# Designing a minibinder against amphipod Cytoglobin-2

The target is Cytoglobin-2 from Amphipoda.

Target sequence: MGALISSLFSWLFGGSKYPALGPNPDKPNDITGLTPREARAVVVTWDIVKPNMAHHGVQFFLRLFERHPNIQKKFSGFDGKPLAVLQEDKRLRAHATTVMNAINSVVESLGDPETLVEILKTTGKNHKRRGIEKTHFESLRVVLLDYLRDNLGTAYSPMAQQGWSKALAAVNAVIFQAYDLPEK

Starting binder: MTTQEEAQAKFAEAYELFKEYKAEYGDAKSYDLAKKFDAVRKIGFDNMTDDQKENLISFLIVLIHRLRNR

Predicted structure:
């Protein structure tokens, strides 16, 4: 009975499972601050976004530019273009896909927070060298949370909201460690 | 609400949406999903561990969203 039931479940889910909750499903991780339930909620809701990442990425950036026109001005290829034109812009789609892949990497690394921290330190160093302001990351975080709330609908449970909020705040906190080195 | 009660509620919600999908798109497009609903019914919630029910709930959350936004 048990082996047959497990075999049917493997067939049912295609061999892919969401993260196990473990014995302490509500205990916050010491590094990310997420509980196992929050981390699972992030992975589950990301699974909704993931098949259409390029589309969601473009829509996210259009919202970012609408709310923060000065951010649009910093992209020479997008500056001055109406958002309706940008909807079909392939360079925007490529850039948005890169950002969505970075978010995907964060989500996939929630179960290995030490590796996540090293990924994000490298991200912070690279963006600091390019002169990207901390406020860019904060604007991105706020708009992304708003986008997810609007596009996840009933899947945006209190658990998912808390998980995403904690995850993106933790991401920015680690990135900003590179930015907080003494300026000369 | 217990894990089993949540799994049962999510399953019922997903199944109602699936019936609408099947009526709209026909048997061929809905065949694989129909088999998954039938498999869950054949297993029965009482025969699932809490971990299996949690996995089912997670799958159903995604499925419900996709069916509503088809």
């Amino acid at each position: 009975m048990g082996a047959l039931i497990s075999s049917l479940f493997s067939w049912l889910f295609g061999g892919s499972k969401y993260p196990a909750l473990g014995p302490n499903p509500d205990k916050p991780n010491d590094i990310t601050g997420l509980t196992p339930r929050e981390a699972r909620a992030v992975v589950v809701t990301w699974d909704i976004v993931k098949p259409n990442m390029a589309h969601h990425g473009v829509q996210f950036f259009l919202r970012l530019f609408e709310r923060h026109p000065n951010i649009q001005k910093k992209f020479s290829g997008f500056d001055g273009k109406p958002l309706a034109v940008l909807q079909e812009d392939k360079r925007l789609r490529a850039h948005a896909t890169t950002v969505m892949n970075a978010i995907n990497s964060v989500v996939e690394s929630l179960g290995d927070p030490e590796t996540l921290v090293e990924i994000l330190k490298t991200t912070g160093k690279n963006h600091k060298r390019r002169g990207i302001e901390k406020t860019h990351f904060e604007s991105l975080r706020v708009v992304l949370l708003d986008y997810l709330r609007d596009n996840l609908g009933t899947a945006y449970s209190p658990m998912a909201q808390q998980g995403w909020s904690k995850a993106l705040a933790a991401v920015n906190a680690v990135i900003f460690q590179a930015y907080d080195l003494p300026e000369k | 609400m217990t894990t089993q009660e949540e799994a049962q509620a999510k399953f019922a919600e997903a199944y109602e949406l699936f019936k609408e999908y099947k009526a709209e798109y026909g048997d061929a497009k809905s065949y694989d999903l129909a088999k998954k609903f039938d498999a869950v019914r054949k297993i029965g919630f009482d025969n699932m561990t809490d971990d299996q029910k949690e996995n089912l709930i997670s799958f159903l959350i995604v499925l419900i969203h996709r069916l509503r936004n088809r």

All structures and outcomes here are model predictions, untested by experiment.

## Design 1

The binder mutations Lys35→Tyr + Gln52→Met + Val62→Arg sharply lower predicted affinity. Originally, Lys35 in helix 2 touches target Trp11, while in helix 3 Gln52 meets target Phe9 and Val62 meets target Val44 and Ile48. The mutant cannot be placed reliably. Arginine seems ill suited to that hydrophobic patch, but its effect is not isolated.

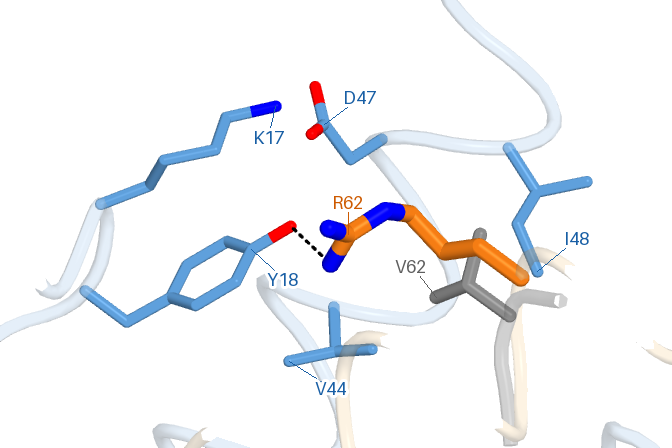
Binder Val62→Arg near target Val44, Asp47 and Ile48, with the old side chain gray, the new one orange and target residues blue. Dashes in these pictures mark polar contacts in a single prediction; some don't hold up in repeat predictions, and the text doesn't count them.

## Design 2

With Glu54→Leu + Ile61→Tyr, the model finds binding far less likely. Leucine cannot reproduce Glu54's salt bridge to target Arg37, and tyrosine may crowd Ile61's place against target Val44 and Ala155. With the pose uncertain, either could be responsible.

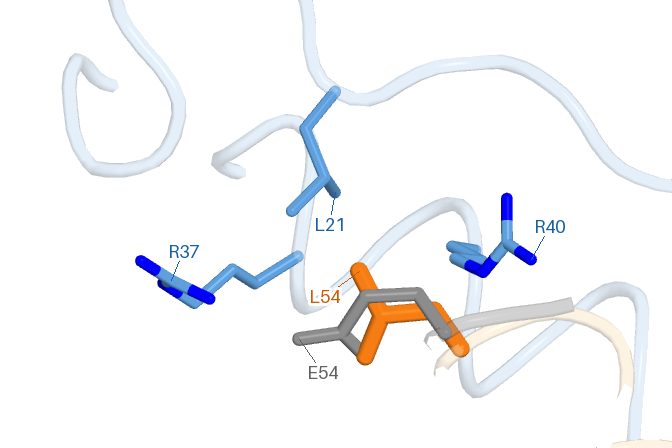
Binder Glu54→Leu near target Leu21, Arg37 and Arg40.

## Design 3

Phe59→Met leaves predicted affinity about level. This helix 3 residue trades target Phe13 for Trp11 as the binder shifts, and helix 2 loses contacts with target Ile5, Trp11 and Leu12. A flexible hydrophobic chain apparently substitutes for the ring.

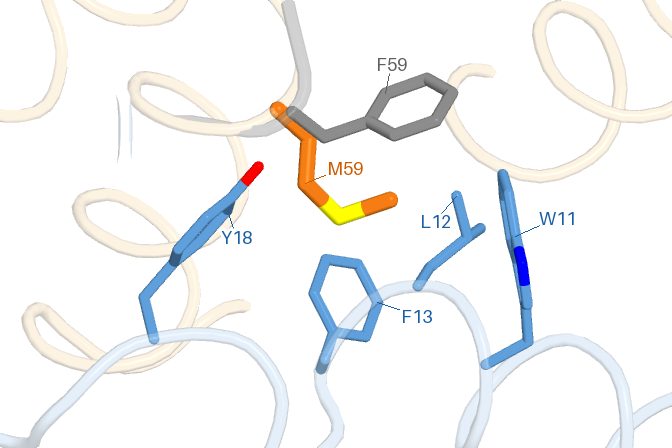
Binder Phe59→Met near target Trp11 and Phe13.

## Design 4

Glu6→Lys + Asn55→Glu + Phe59→Tyr makes little difference to predicted affinity. Binder position 6 stays off the interface. Tyr59 keeps target Phe13, adds Tyr18 and hydrogen-bonds to the Gly15 backbone, but Glu55 loses asparagine's hydrogen bond to target Arg40. Gains and losses may cancel.

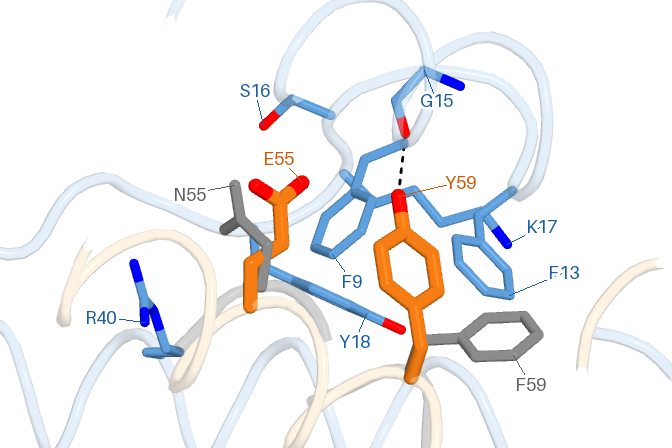
Binder Phe59→Tyr + Asn55→Glu near target Phe13, Gly15, Tyr18 and Arg40.

## Design 5

Asn55→Gln raises predicted affinity. Gln55 gives up the hydrogen bond to target Arg40, instead lying against the target loop at Ser16 and Tyr18 and bonding to the Lys17 and Tyr18 backbone. The extra methylene probably brings its amide within reach. This becomes the parent sequence.

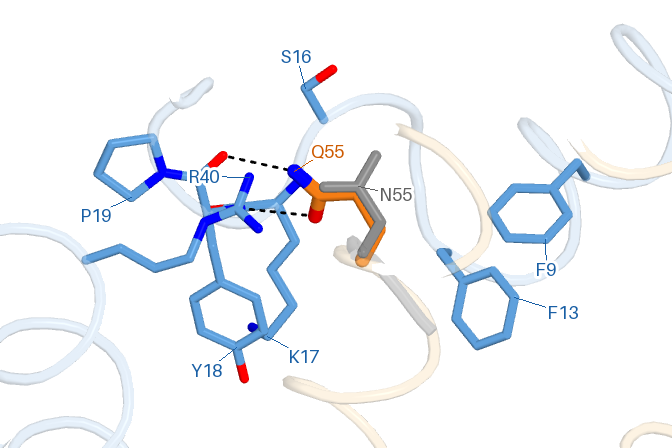
Binder Asn55→Gln near target Ser16, Lys17, Tyr18 and Arg40.

## Design 6

Predicted affinity falls steeply with Asn47→Tyr + Ser58→Gln + Val62→Met. In the parent, loop residue Asn47 grazes target Ile5, Ser58 sits against target Tyr18 and Val44, and Val62 meets target Ile48. All three grow, so crowding is plausible, though the model offers no dependable pose.

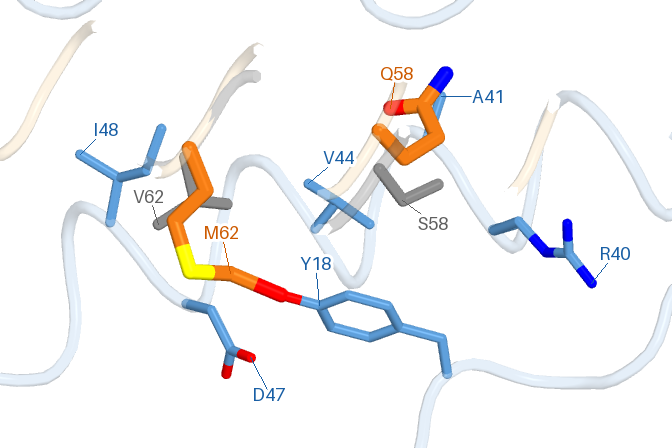
Binder Ser58→Gln + Val62→Met near target Tyr18, Val44 and Ile48.

## Design 7

Val62→Phe alone makes binding much less likely, by the model. The ring retains target Ile48 and adds Asp47, while binder Ala39 loses target Leu12. Bulk here may disturb how the helices sit, which would also fit the designs containing arginine or methionine at 62.

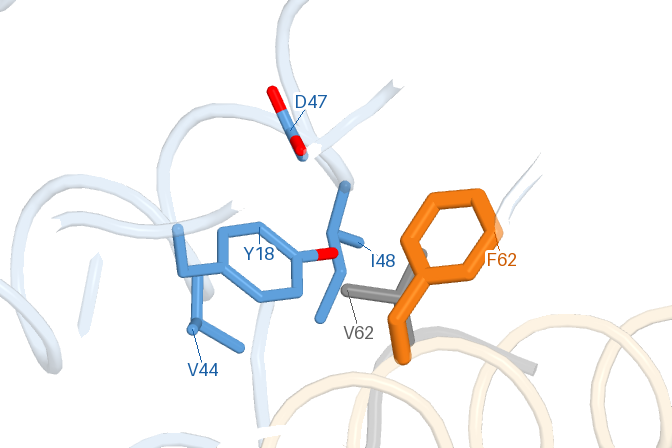
Binder Val62→Phe near target Asp47 and Ile48.

## Design 8

After Ile61→Val, predicted affinity is essentially unchanged. Valine touches the same target residues, Val44 and Ala155, so isoleucine's extra carbon seems dispensable. The parent keeps isoleucine.

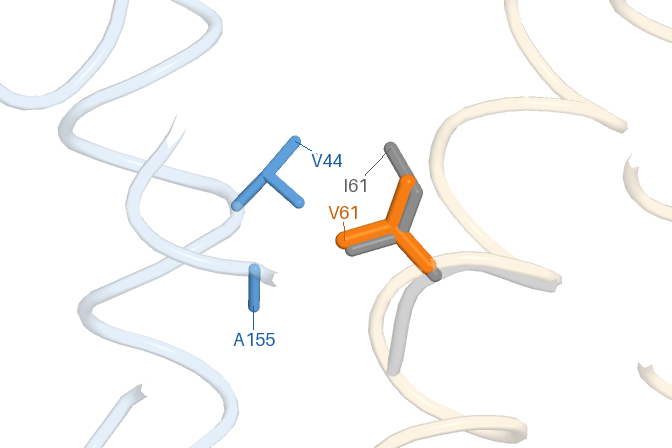
Binder Ile61→Val beside target Val44 and Ala155.

## Design 9

Gln52→Lys + Gln55→Val brings a large fall in predicted affinity. Lys52 lets go of target Phe9, and Val55 only brushes target Tyr18 and Arg40. Valine's side chain cannot hydrogen-bond to the target loop, a likely cost, although both mutations remove contacts.

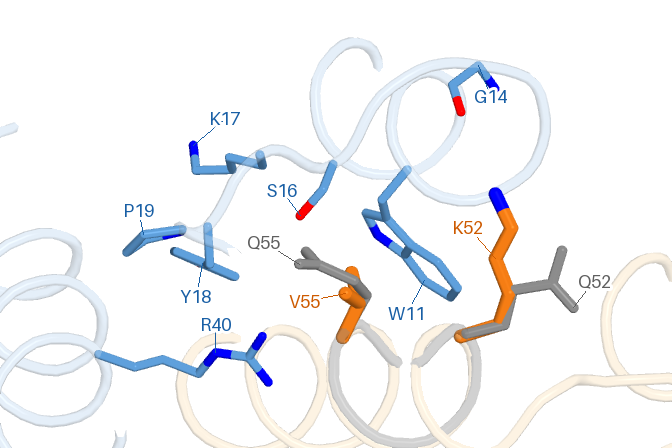
Binder Gln55→Val + Gln52→Lys near target Ser16, Lys17 and Tyr18.

## Design 10

Predicted affinity rises with Lys36→Leu + His65→Phe. The binder shifts, and position 36 in helix 2 leaves target Leu12 for Leu8 and Phe9. Phe65 loses histidine's hydrogen bond to the target Asn151 backbone but stays against Ile48 and Leu152, which plausibly prefer a nonpolar ring. Both mutations enter the parent sequence, their contributions unresolved.

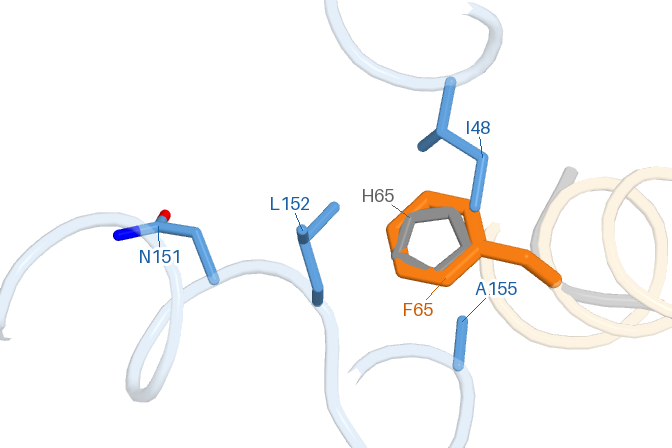
Binder His65→Phe near target Ile48, Asn151 and Leu152.

## Design 11

Leu36→Phe + Gln55→Asp is about as likely to bind as the parent, by the model. Phe36 adds target Leu12 to Leu8 and Phe9. Asp55 exchanges the loop hydrogen bonds for one to target Trp11 and takes over binder Glu54's salt bridge to target Arg40. These alternative polar contacts may compensate.

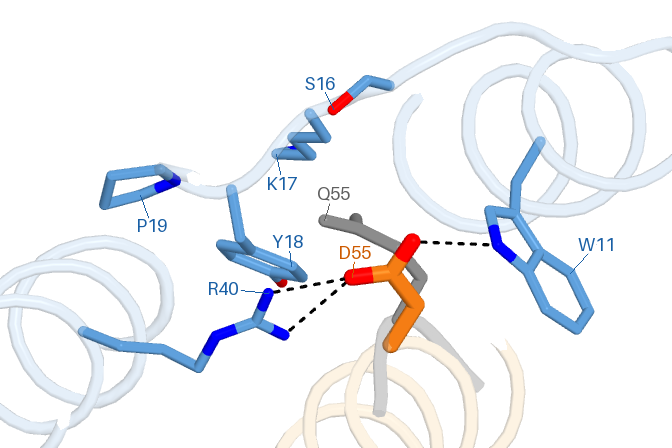
Binder Gln55→Asp near target Trp11, Tyr18 and Arg40.

## Design 12

With Lys35→Phe + Gln55→Met, predicted affinity drops far below the parent's, and the pose is unreliable. Lys35 only skims target Phe9 in the parent, whereas Gln55 hydrogen-bonds to target Ser16, Lys17 and Tyr18. Losing that amide is the likelier cause, though Phe35 may contribute.

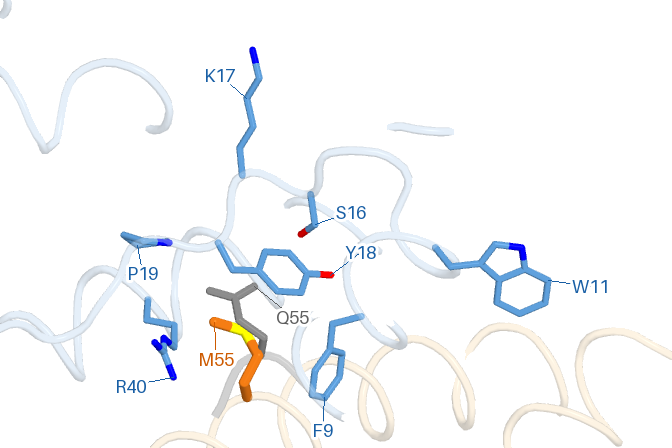
Binder Gln55→Met near target Ser16, Lys17 and Tyr18.

## Design 13

Leu33→Lys + Phe65→Met greatly reduces predicted affinity. The parent's Leu33, in helix 2, rests on target Ile5, and Phe65 on target Ile48 and Leu152. Adding charge at one hydrophobic contact or removing the ring from the other could explain why no convincing pose emerges.

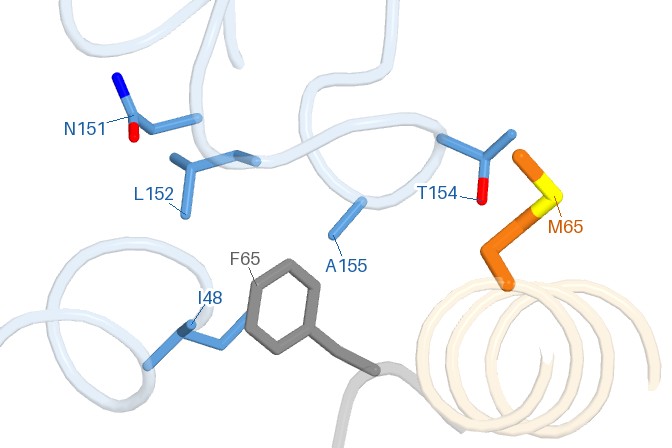
Binder Phe65→Met, overlaid on the parent's pose, near target Ile48 and Leu152.

## Design 14

Leu36→Lys + Asp51→Glu + Leu56→Ile lifts predicted affinity. As the binder shifts, the restored Lys36 leaves target Leu8 and Phe9 for Trp11 and Leu12, hydrogen-bonding to the Leu12 backbone. In helix 3, Asp51 hardly reaches target Ala20, whereas the longer Glu51 rests against it, bonds to the Leu21 backbone and replaces binder Glu54 in the salt bridge to target Arg40. Binder position 56 moves from target Trp11 to Phe9. No mutation can be credited alone, and all three join the parent sequence.

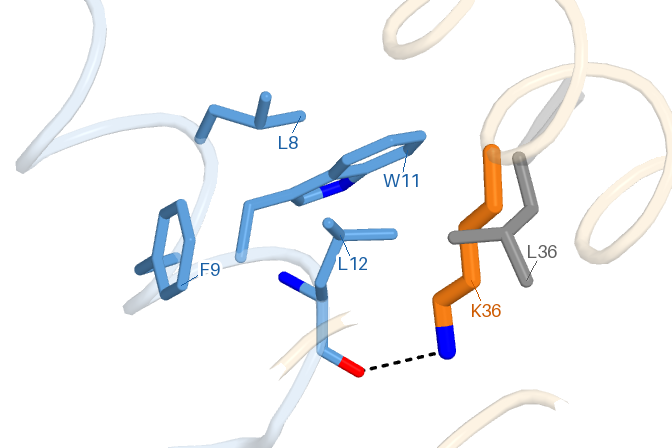
Binder Leu36→Lys near target Leu8, Phe9, Trp11 and Leu12.

## Design 15

Lys36→Ala + Val40→Ile + Arg66→Asn is far less likely to bind, by the model. Ala36 touches target Phe9 instead of Trp11 and Leu12, Ile40 loses valine's contact with target Leu12, and Asn66 lacks arginine's hydrogen bond to the target Asp47 backbone. The binder shifts and helix 2 sheds further contacts, probably part of the cost.

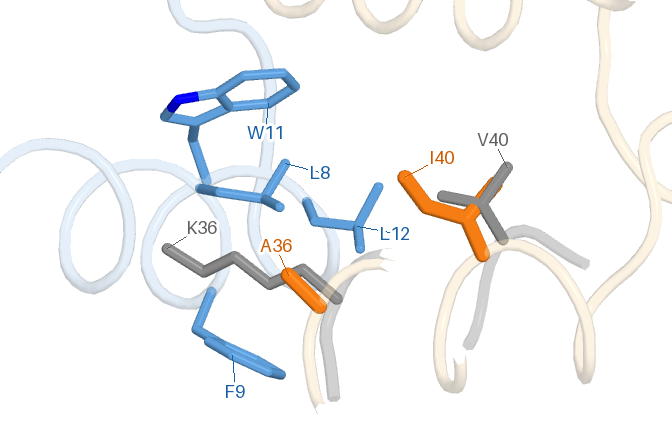
Binder Lys36→Ala + Val40→Ile near target Leu8, Phe9, Trp11 and Leu12.

## What the target favors

Design 14 is the best overall, with a confidently modelled interface and much higher predicted affinity than the start. It carries Asp51→Glu + Asn55→Gln + Leu56→Ile + His65→Phe.

Final binder: MTTQEEAQAKFAEAYELFKEYKAEYGDAKSYDLAKKFDAVRKIGFDNMTDEQKEQIISFLIVLIFRLRNR

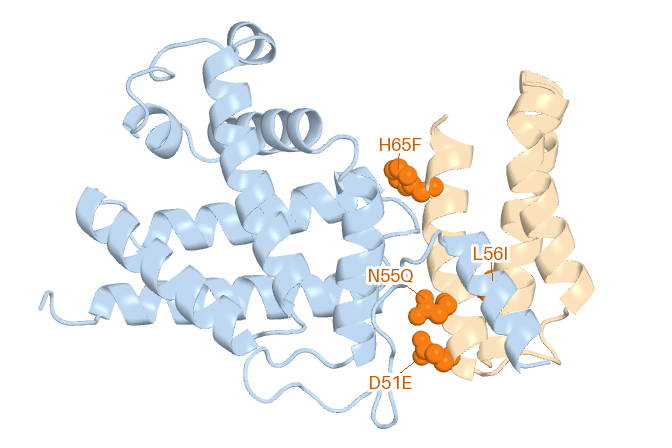
The final complex, with the target pale blue, the binder pale orange and side chains differing from the start as orange spheres.

The predictions favor covering the target's hydrophobic N-terminal helix, Ile5 through Phe13, with binder positions 35, 36, 39, 40, 43, 52, 56 and 59. Position 36 accommodates lysine, leucine or phenylalanine, and 59 accepts phenylalanine, methionine or tyrosine.

Along binder helix 3, they favor glutamates at 51 and 54 facing target Arg40 and Arg37, and a polar residue at 55, where glutamine reaches the target loop backbone. Compact aliphatic side chains suit 61 and 62, against target Val44, Ala155 and Ile48, and phenylalanine suits 65, against target Ile48 and Leu152. Binder Arg66 and Arg68 hydrogen-bond to target Asp47 and Thr154.

The clearest thing to avoid is bulk at binder position 62. Nonpolar residues at 54 or 55, aromatics at 35 and alanine at 36 also look unfavorable, although each appears only alongside other mutations.